This target site asks a binder to do two things at once. Leu28 and Ala29, on a helix, offer a small greasy patch that favors nonpolar partners. Around it lie charged groups: Arg27 beside the patch, and Asp15, Asp20, Asp22 and Asp25 in nearby loops. The loops also expose backbone groups that can accept or donate hydrogen bonds. A binder must cover the patch without leaving those charges and polar groups unpaired.

The target is a beta/gamma crystallin 'Greek key' domain-containing protein from Pelobatoidea; the sequence may be one domain of it.

Target sequence: MSGIELFSERDFKGDSVSLDADTADLRLAGFDNYTKSMRITGDPWVVFAEVSYKGEFKAYKEGDYASIPSFENKISSVRVVKGGLSDPEITVYEHVNYGGRAVTLKKNAEDLRTYGFDKMISSHKVSRGGWILYENTHYQGNKMLALAGDQVPNYVPLGWNDKVSSIKLISALAANE

The binder is a 77-residue minibinder that meets the target mainly through helices 2 and 3.

Starting binder sequence: QIEIFRDEGRQEALEEFSEIAREFLSHRFFRNPERQQELNRYFSIVRKQKNAKMLRRAIDNLLEMAQEEEDEFRREN

A model of the two together, with the target as the first chain:
């Protein structure tokens, strides 16, 4: 069973809250910008600096984090990577609403020209793992997070239509790092 | 002995929270099914808090959000 437990003090002390699913607004749980340590069980989690899964983000594997450098008192929302990081798979589509040609990736793609898909993506579905889509080749420029279960039918209102040039698997920190 | 003293404030805060949560769910701004499902999940998380302090933080946050919504409605009407 996957979960994240947030603590208000380092070393798993103080107040705590346990979460078992994506949580967009930690204010509603009384824990916005209030976390100094955490425990992750099962699947990895991504923490975000702003509510609604916005702002700076960082991924963490299962483990006990007695402190969280760079994110102490900054966590406002969290997402679980359901099914973990193994066997990653994302399908990207040429047109909105999953139309046109499609490319299914199972590993990093540092230059989508190799697939004839540079700056052509208008929608995507993520079946497994965690992915970062980048505006420029070689994982440079603006980026967008995509996690298992995501279905994004139209990049146009997001400002991402026909802009993606590379796609990378997320990296997650381990407690012993 | 220590356990006896722990429970008095928590139960009172839990009852107060439950009352406020119930009012939130009946408000028409929150009757959207997806919104209600999200709010009910948060309320379940809050009800599991181990002490009165955390329950009161959640109560305060809900009251502030309710006041902001009410203030915004009055300014527009």
């Amino acid at each position: 069973m996957s979960g994240i437990e947030l603590f208000s003090e380092r070393d798993f002390k103080g107040d705590s809250v346990s979460l078992d699913a994506d949580t967009a607004d930690l204010r509603l749980a009384g824990f916005d910008n209030y976390t100094k340590s955490m425990r992750i069980t099962g699947d990895p989690w991504v923490v975000f600096a702003e509510v609604s899964y916005k702002g700076e983000f960082k991924a963490y594997k299962e483990g006990d984090y007695a402190s969280i450098p760079s994110f102490e008192n900054k966590i406002s929302s969290v997402r679980v990577v359901k099914g973990g990081l193994s066997d990653p798979e994302i399908t990207v589509y040429e047109h909105v609403n999953y139309g046109g040609r499609a490319v299914t990736l199972k590993k990093n793609a540092e230059d989508l020209r190799t697939y004839g898909f540079d700056k052509m993506i208008s929608s995507h579905k993520v079946s497994r793992g965690g992915w970062i889509l980048y505006e420029n080749t070689h994982y440079q420029g603006n980026k967008m997070l995509a996690l298992a279960g995501d279905q994004v039918p139209n990049y146009v209102p997001l400002g991402w239509n026909d802009k993606v040039s590379s796609i990378k698997l997320i990296s997650a920190l381990a407690a012993n790092e | 002995q220590i356990e006896i003293f722990r429970d008095e404030g928590r139960q009172e805060a839990l009852e107060e929270f439950s009352e406020i949560a119930r009012e939130f769910l009946s408000h028409r701004f929150f009757r959207n099914p997806e919104r209600q499902q999200e709010l009910n999940r948060y309320f379940s998380i809050v009800r599991k808090q181990k002490n009165a302090k955390m329950l009161r933080r959640a109560i305060d946050n809900l009251l502030e959000m309710a006041q902001e919504e009410e203030d915004e409605f009055r300014r527009e009407n």

At the outset, binder Arg41 and Tyr42 on helix 2 hydrogen-bond to the loop backbone around target Ala21 to Asp25. On helix 3, binder Lys53 pairs with target Asp15, Arg57 and Asn61 hydrogen-bond to the backbone of target Gly30 and Arg27, and Met65 rests against target Leu28. All structures and binding effects here are computed by a model, not measured at the bench.

## Glu38Gln with Tyr42Ala

The first candidate makes two substitutions on binder helix 2, Glu38Gln and Tyr42Ala. Carrying both, the binder is predicted to bind the target more readily, so both are carried forward. Tyr42 lay against target Thr23, Asp25 and Leu28 and hydrogen-bonded to the backbone of Ala24 and Asp25; Ala42 keeps only Leu28. Residue 38 has slight contacts before and after. Elsewhere, binder Arg35 gains a salt bridge with target Asp25 and Leu39 reaches Leu28, while Lys53 loses its hydrogen bond to Tyr34. Perhaps the smaller Ala42 makes room for these neighbors, but the pair was tested together and neither substitution can be credited alone.

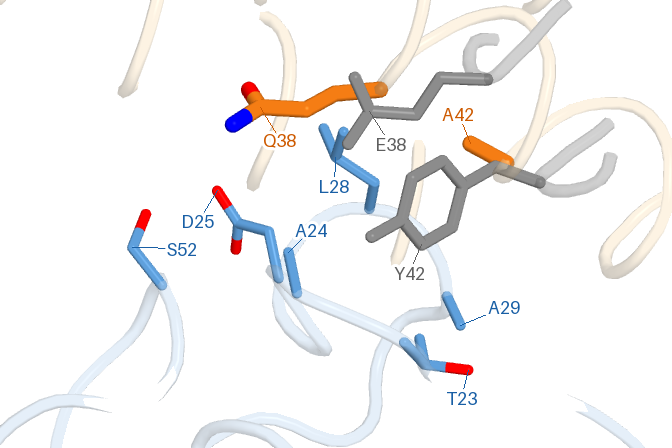
Tyr42Ala and Glu38Gln, with the old side chains in gray, the new ones in orange and target residues including Asp25 and Leu28 in blue. These views use one predicted model apiece and draw its polar contacts as dashes; the description keeps to bonds found in a majority of the models.

## Arg35Asn

This candidate changes one residue on binder helix 2, Arg35Asn. In this variant, the predicted bond with the target is weaker than in the best design so far, which stays unchanged. Arg35 formed a salt bridge with target Asp25, though it also sat near the like-charged Arg27. Asn35 has no steady contact, and binder Leu39 and Glu68 lose their contacts with Leu28 and Arg27. A likely reason is that neutral asparagine cannot replace the charge pairing with Asp25.

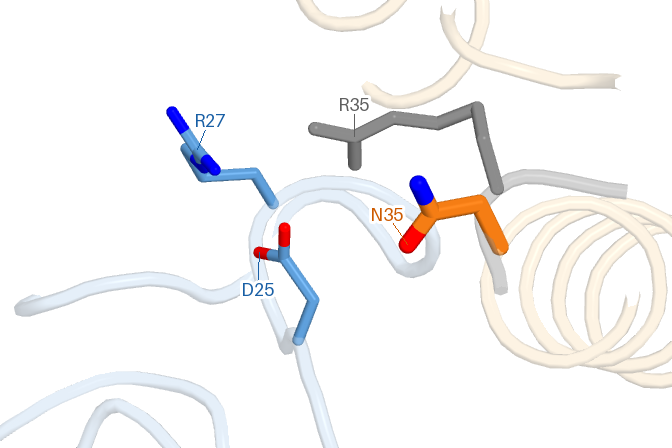
Arg35Asn beside target Asp25 and Arg27.

## Ala42Trp with Met65Glu

Two substitutions come together here: Ala42Trp on helix 2 and Met65Glu on helix 3. Predicted binding of the target after this pair deteriorates by a large margin, and neither is kept. Ala42 touched target Leu28, and Met65 lay against Arg27 and Leu28. The model finds no reliable placement for the new complex, so there are no new contacts to interpret. Charged glutamate is a plausible misfit beside greasy Leu28, but bulky Trp42 could be equally to blame.

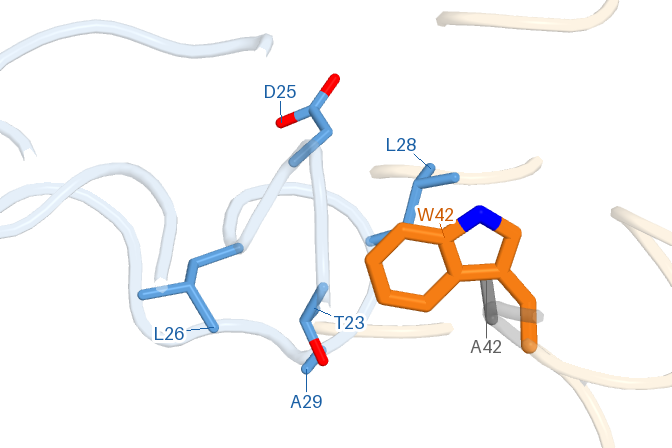
Ala42Trp near target Thr23, Asp25, Leu26, Leu28 and Ala29.

## Asn61Gly

The next candidate carries Asn61Gly on binder helix 3. It seems that this substitution, placed in the best design so far, is strongly favorable to predicted binding, and it is carried forward. Asn61 hydrogen-bonded to the backbone of target Arg27 and lay against that residue; Gly61 only grazes Arg27 and Leu28. In exchange, binder Arg57 contacts Gly30, Leu62 contacts Leu28, and Glu64 forms a salt bridge with Arg27. Contacts from Arg35, Leu39 and Met65 are lost. Removing the side chain may give its helix 3 neighbors better access to the target.

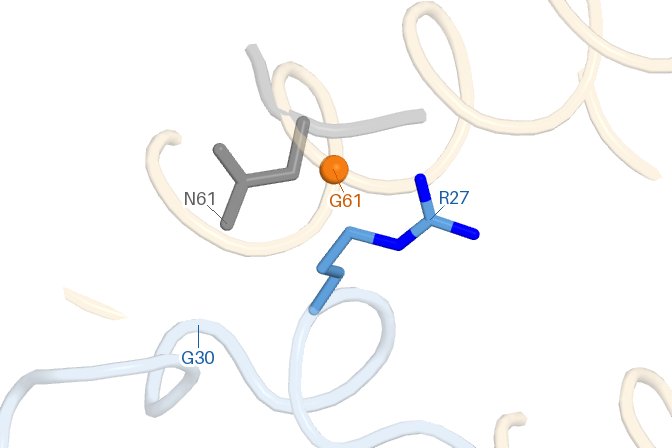
Asn61Gly beside target Arg27 and Gly30.

## Gly61Glu

Position 61 changes again, this time by Gly61Glu. With this substitution, the binder is predicted to bind the target far less readily, so Gly61 stays. Glu61 does lie against target Arg27, but no salt bridge forms between them. Meanwhile Leu62 loses Leu28, and Glu64 loses its salt bridge with Arg27. The added bulk probably disturbs these neighbors, outweighing any benefit of placing a negative charge near arginine.

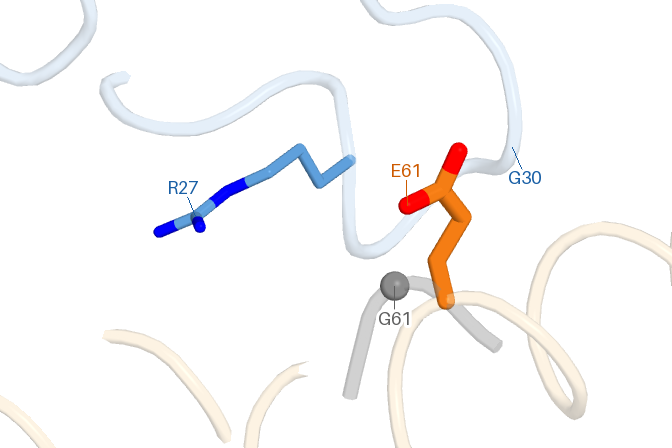
Gly61Glu beside target Arg27 and Gly30.

## Arg31Val

This candidate carries Arg31Val, in a binder loop. In this variant, the predicted bond with the target is about as strong as in the best design so far, and the substitution is not carried forward. Neither side chain makes steady contact with the target, which probably explains the small effect. The only listed change is that binder Arg35 no longer sits near the like-charged target Arg27.

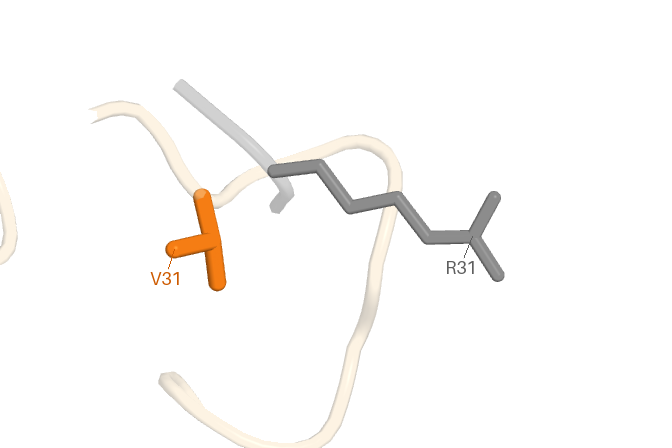
Arg31Val in its binder loop, with no target residue close enough to be drawn.

## Glu34Met

Here the substitution is Glu34Met, on binder helix 2. Predicted binding of the target remains comparable, and Glu34 is retained. Neither version of residue 34 holds a steady target contact. Elsewhere, Arg35 pairs with target Asp25, Leu39 touches Leu28, and Gln49 hydrogen-bonds to the backbone of Ser16, while Ile45 loses Ala29. Those gains look useful on paper, yet the contacts do not show why they bring no clear improvement.

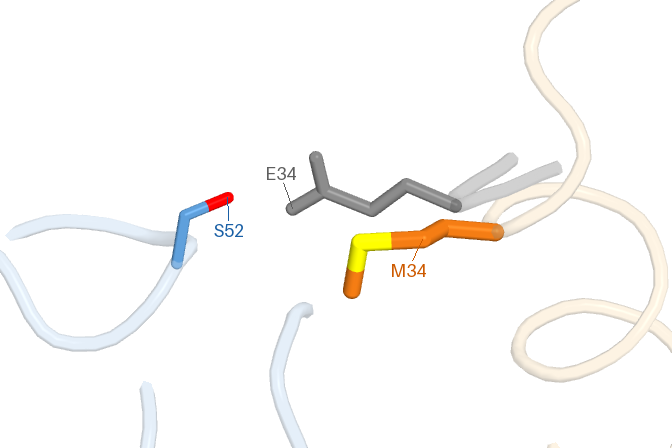
Glu34Met, with target Ser52 the nearest residue drawn.

## Arg57Phe with Glu64Lys

Two helix 3 substitutions are combined, Arg57Phe and Glu64Lys. It seems that the pair, placed in the best design so far, is unfavorable to predicted binding, and neither is kept. Phe57 still lies against target Gly30 and Tyr34, but the hydrogen bond from Arg57 to the backbone of Gly30 is gone. Lys64 only grazes target Arg27, where Glu64 had formed a salt bridge. Each change removes a polar partnership, which may explain the loss, though their shares cannot be separated.

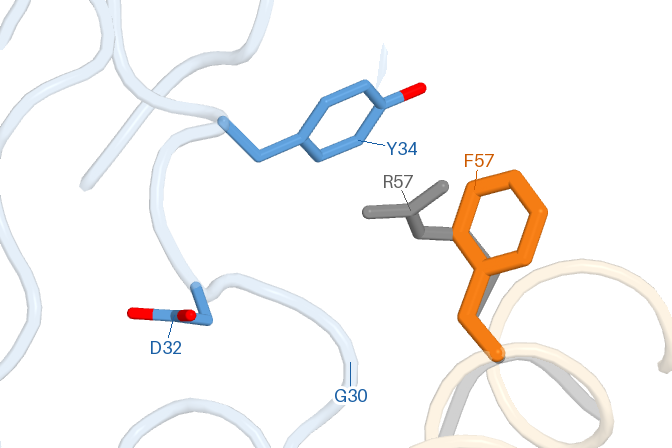
Arg57Phe near target Gly30, Asp32 and Tyr34.

## Gln38Phe with Arg57Tyr

This candidate joins Gln38Phe on helix 2 to Arg57Tyr on helix 3. With both in place, the binder is predicted to bind the target far less readily, and the best design so far stands. Phe38 trades target Ala24 for Leu28. Tyr57 keeps Gly30 and Tyr34 but loses the hydrogen bond to the Gly30 backbone. Binder Lys48 gains a salt bridge with Asp20, and Ile45 and Met65 gain contacts with Leu28 and Arg27, while Met54 loses Tyr34. Losing the arginine's hydrogen bond may matter again, but Phe38 could also contribute.

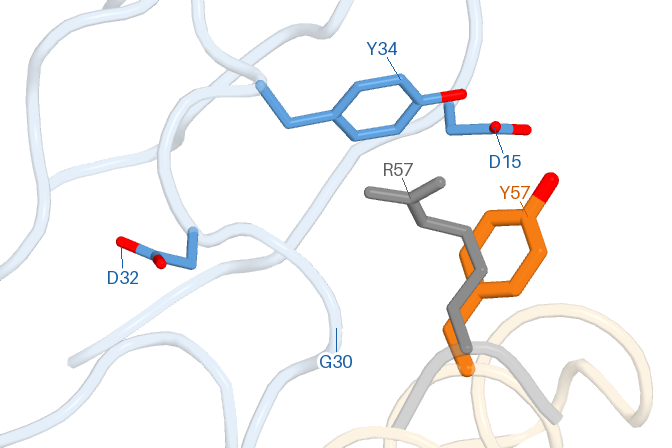
Arg57Tyr near target Asp15, Gly30, Asp32 and Tyr34.

## Met65Tyr

On binder helix 3, this candidate makes the substitution Met65Tyr. In this variant, the predicted bond with the target is stronger than in the best design so far, and Tyr65 is carried forward. Both side chains lie against target Leu28. Binder Leu39 now touches Leu28 too, although Gln38 loses Ala24 and Ile45 loses Ala29. The aromatic ring may simply give Leu28 a broader nonpolar surface to rest on.

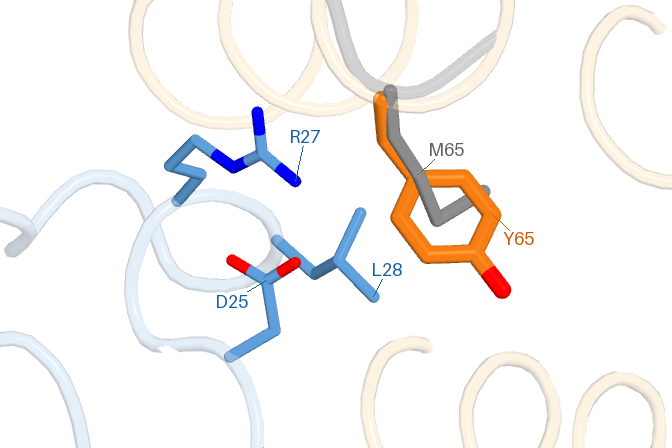
Met65Tyr near target Asp25, Arg27 and Leu28.

## Phe17Gln

Helix 1 of the binder is altered here by Phe17Gln. Predicted binding of the target deteriorates greatly, and Phe17 is kept. That residue had only a slight contact with target Leu28, which Gln17 loses; Ala58 on helix 3 also loses Ala29. Polar glutamine suits a greasy neighbor less well, but such small contact losses do not fully explain so large a drop.

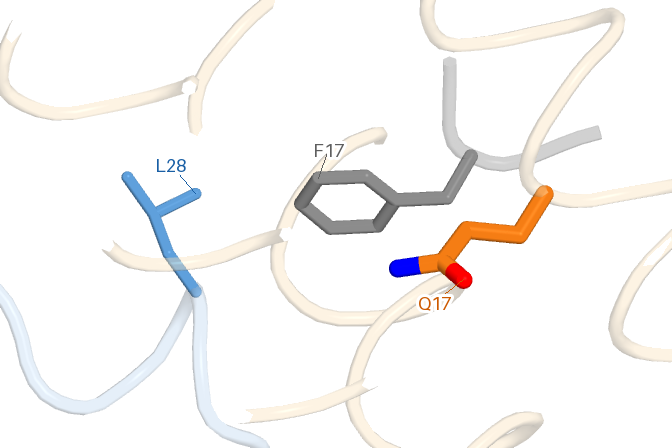
Phe17Gln beside target Leu28.

## Met54Thr with Glu68Arg

Two helix 3 residues change together, Met54Thr and Glu68Arg. It seems that this pair, placed in the best design so far, is highly unfavorable to predicted binding, so neither is kept. The binder shifts on the target. Met54 had covered Asp15, Gly30, Phe31 and Tyr34; Thr54 meets Ser16 instead. Arg68 puts a positive charge near target Arg27, where Glu68 had formed a salt bridge. Lys48 gains a salt bridge with Asp20, but Lys53 loses the one with Asp15. Charge repulsion at Arg27 may contribute, though the loss of Met54 cannot be ruled out as the main cause.

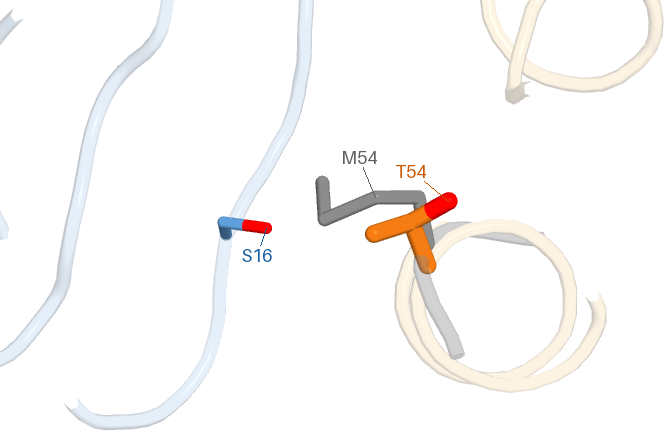
Met54Thr near target Ser16, with the old binder laid onto the new pose.

## Leu62Glu with Tyr65His

This candidate combines Leu62Glu and Tyr65His, both on helix 3. With the two together, the binder is predicted to bind the target far less readily, and neither is retained. Leu62 and Tyr65 both rested against target Leu28. The modelled complex is too uncertain to assign replacement contacts. Putting a charged glutamate where leucine met a greasy residue is a plausible problem, but the part played by His65 remains unknown.

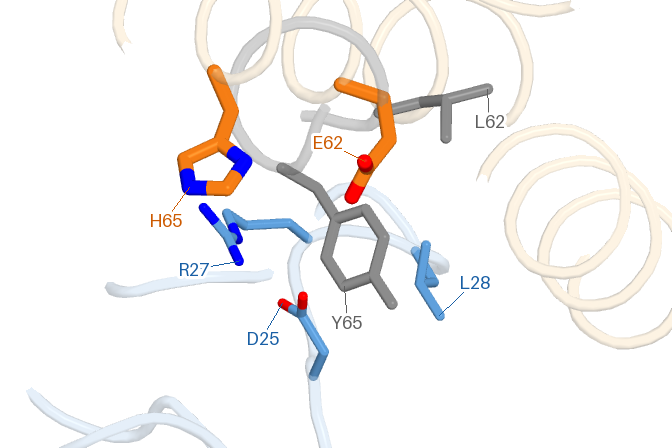
Leu62Glu and Tyr65His near target Asp25, Arg27 and Leu28.

## Gly61Glu, now alongside Tyr65

Gly61Glu returns, this time in a binder that carries Tyr65. In this variant, the predicted bond with the target is much weaker than in the best design so far, and Gly61 stays. Gly61 grazes target Arg27 and Leu28; for Glu61 the model gives no dependable placement. The bulk of the side chain remains a reasonable suspect, as it was in the earlier background.

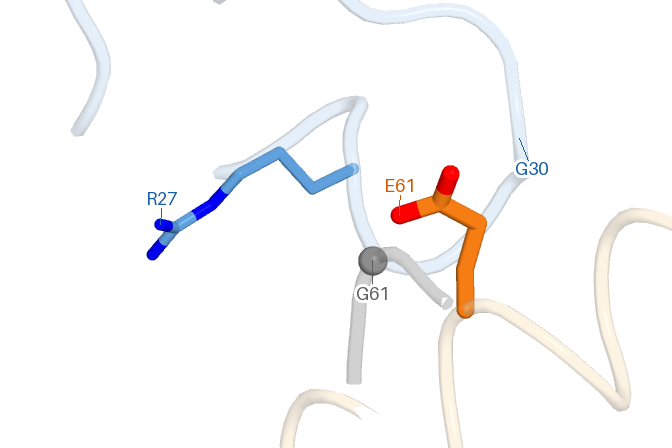
Gly61Glu beside target Arg27 and Gly30, in the binder carrying Tyr65.

## Gln38His with Glu68Asp

The substitutions here are Gln38His on helix 2 and Glu68Asp on helix 3. Predicted binding of the target remains comparable, and neither is carried forward. His38 lies against target Ala24, where Gln38 only grazed Ala24 and Leu28. Asp68 keeps the salt bridge with target Arg27. Preserving the negative charge at position 68 probably helps keep the result level.

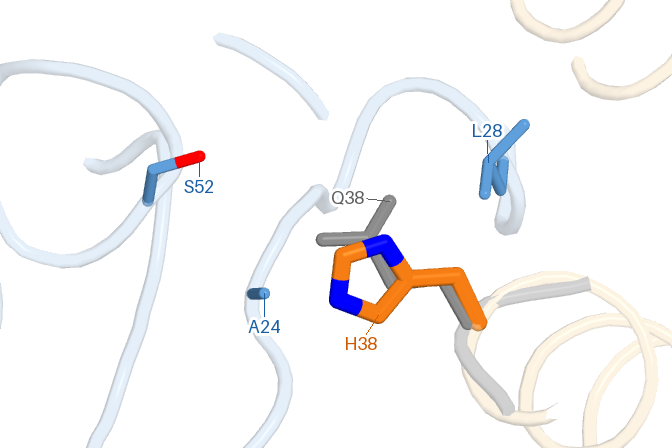
Gln38His near target Ala24, Leu28 and Ser52.

## Gly61Trp

Position 61 now receives a large aromatic residue through Gly61Trp. It seems that this substitution, placed in the best design so far, is highly unfavorable to predicted binding, so glycine remains. Trp61 makes more contact itself, lying against target Arg27 and Leu28, and Lys53 touches Asp15. But binder Leu39 and Leu62 lose Leu28, and Ala58 loses Ala29. The large side chain probably displaces these neighbors, at a greater cost than its own contacts repay.

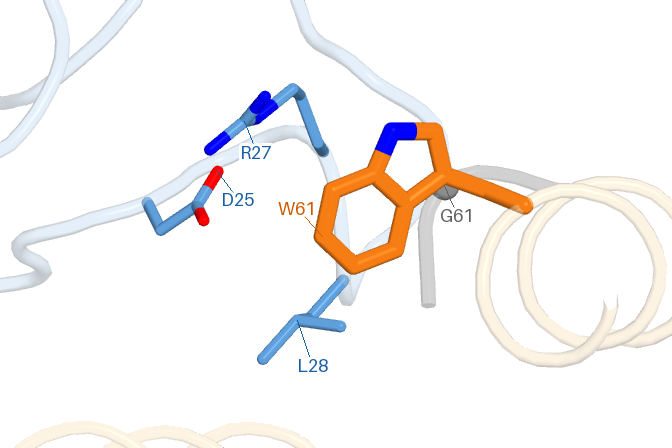
Gly61Trp near target Asp25, Arg27 and Leu28.

## Leu39Tyr

This candidate carries Leu39Tyr on binder helix 2. With this substitution, the binder is predicted to bind the target far less readily, and Leu39 is kept. Leu39 rested against target Leu28; Tyr39 has no steady contact, and a new touch between Ile45 and Ala29 does not compensate. Tyrosine is larger and more polar than leucine, so it may fit poorly here.

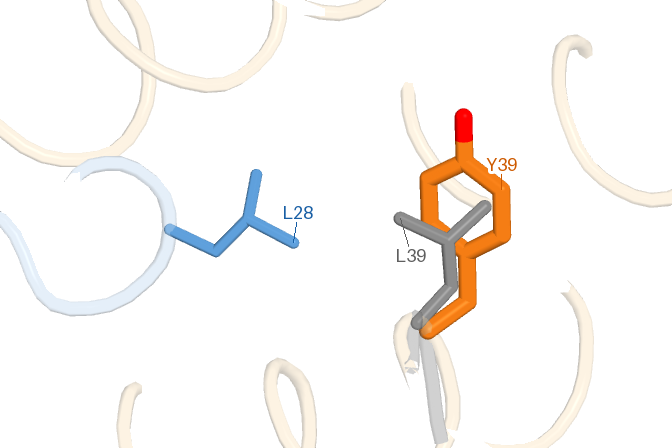
Leu39Tyr beside target Leu28.

The best design overall is therefore the one carrying Gln38, Ala42, Gly61 and Tyr65. Its predicted binding is far better than that of the starting design, and the model is confident of its interface.

Final binder sequence: QIEIFRDEGRQEALEEFSEIAREFLSHRFFRNPERQQQLNRAFSIVRKQKNAKMLRRAIDGLLEYAQEEEDEFRREN

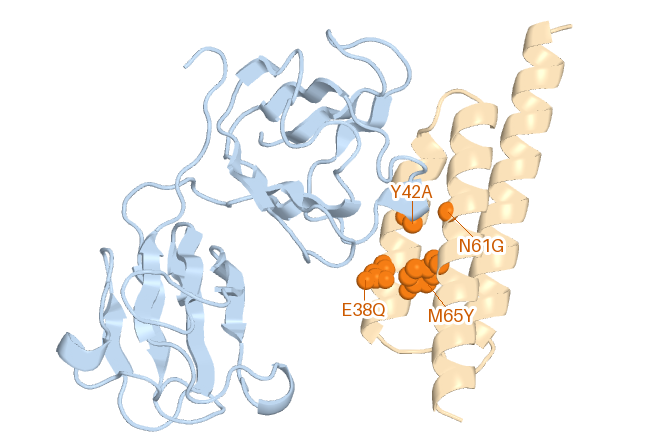
The whole final complex, with the target in pale blue, the binder in pale orange and the side chains that differ from the start as orange spheres.

## What this target wants from a binder

The predictions favor a nonpolar cluster around target Leu28. Leucine suits binder position 39, where tyrosine does badly, while tyrosine improves on methionine at position 65. Leu62 belongs to the same cluster; glutamate there failed only in company with His65, so the evidence is suggestive. Phe17 also appears important, for reasons its slight contact does not fully reveal.

Position 61 gives the clearest lesson: keep it small. Glycine outperforms asparagine, glutamate and tryptophan, even though each larger side chain can touch the target. A residue's own contacts matter less than what it does to its neighbors'. Ala42 fits the same idea, but it was only tested alongside other changes.

Around the cluster, charges should complement the target. Negative residues at 64 and 68 can pair with target Arg27, and aspartate seems to serve as well as glutamate at 68. Lys53 pairs with target Asp15, and Arg41 with Asp20. Arg57 appears valuable for its hydrogen bond to the Gly30 backbone, since both aromatic replacements did worse, though always with a partner change. Met54 covers the loop residues near Gly30 and Phe31, but its own worth was never isolated. Arg35 helped when it paired with Asp25, yet the design later improved without that salt bridge.

What to avoid, then, is bulk at position 61, positive charge facing Arg27, and charged side chains pressed against Leu28, with the last two resting on combined changes. Positions 31 and 34, which lack steady target contact, tolerate the substitutions tried and offer little leverage.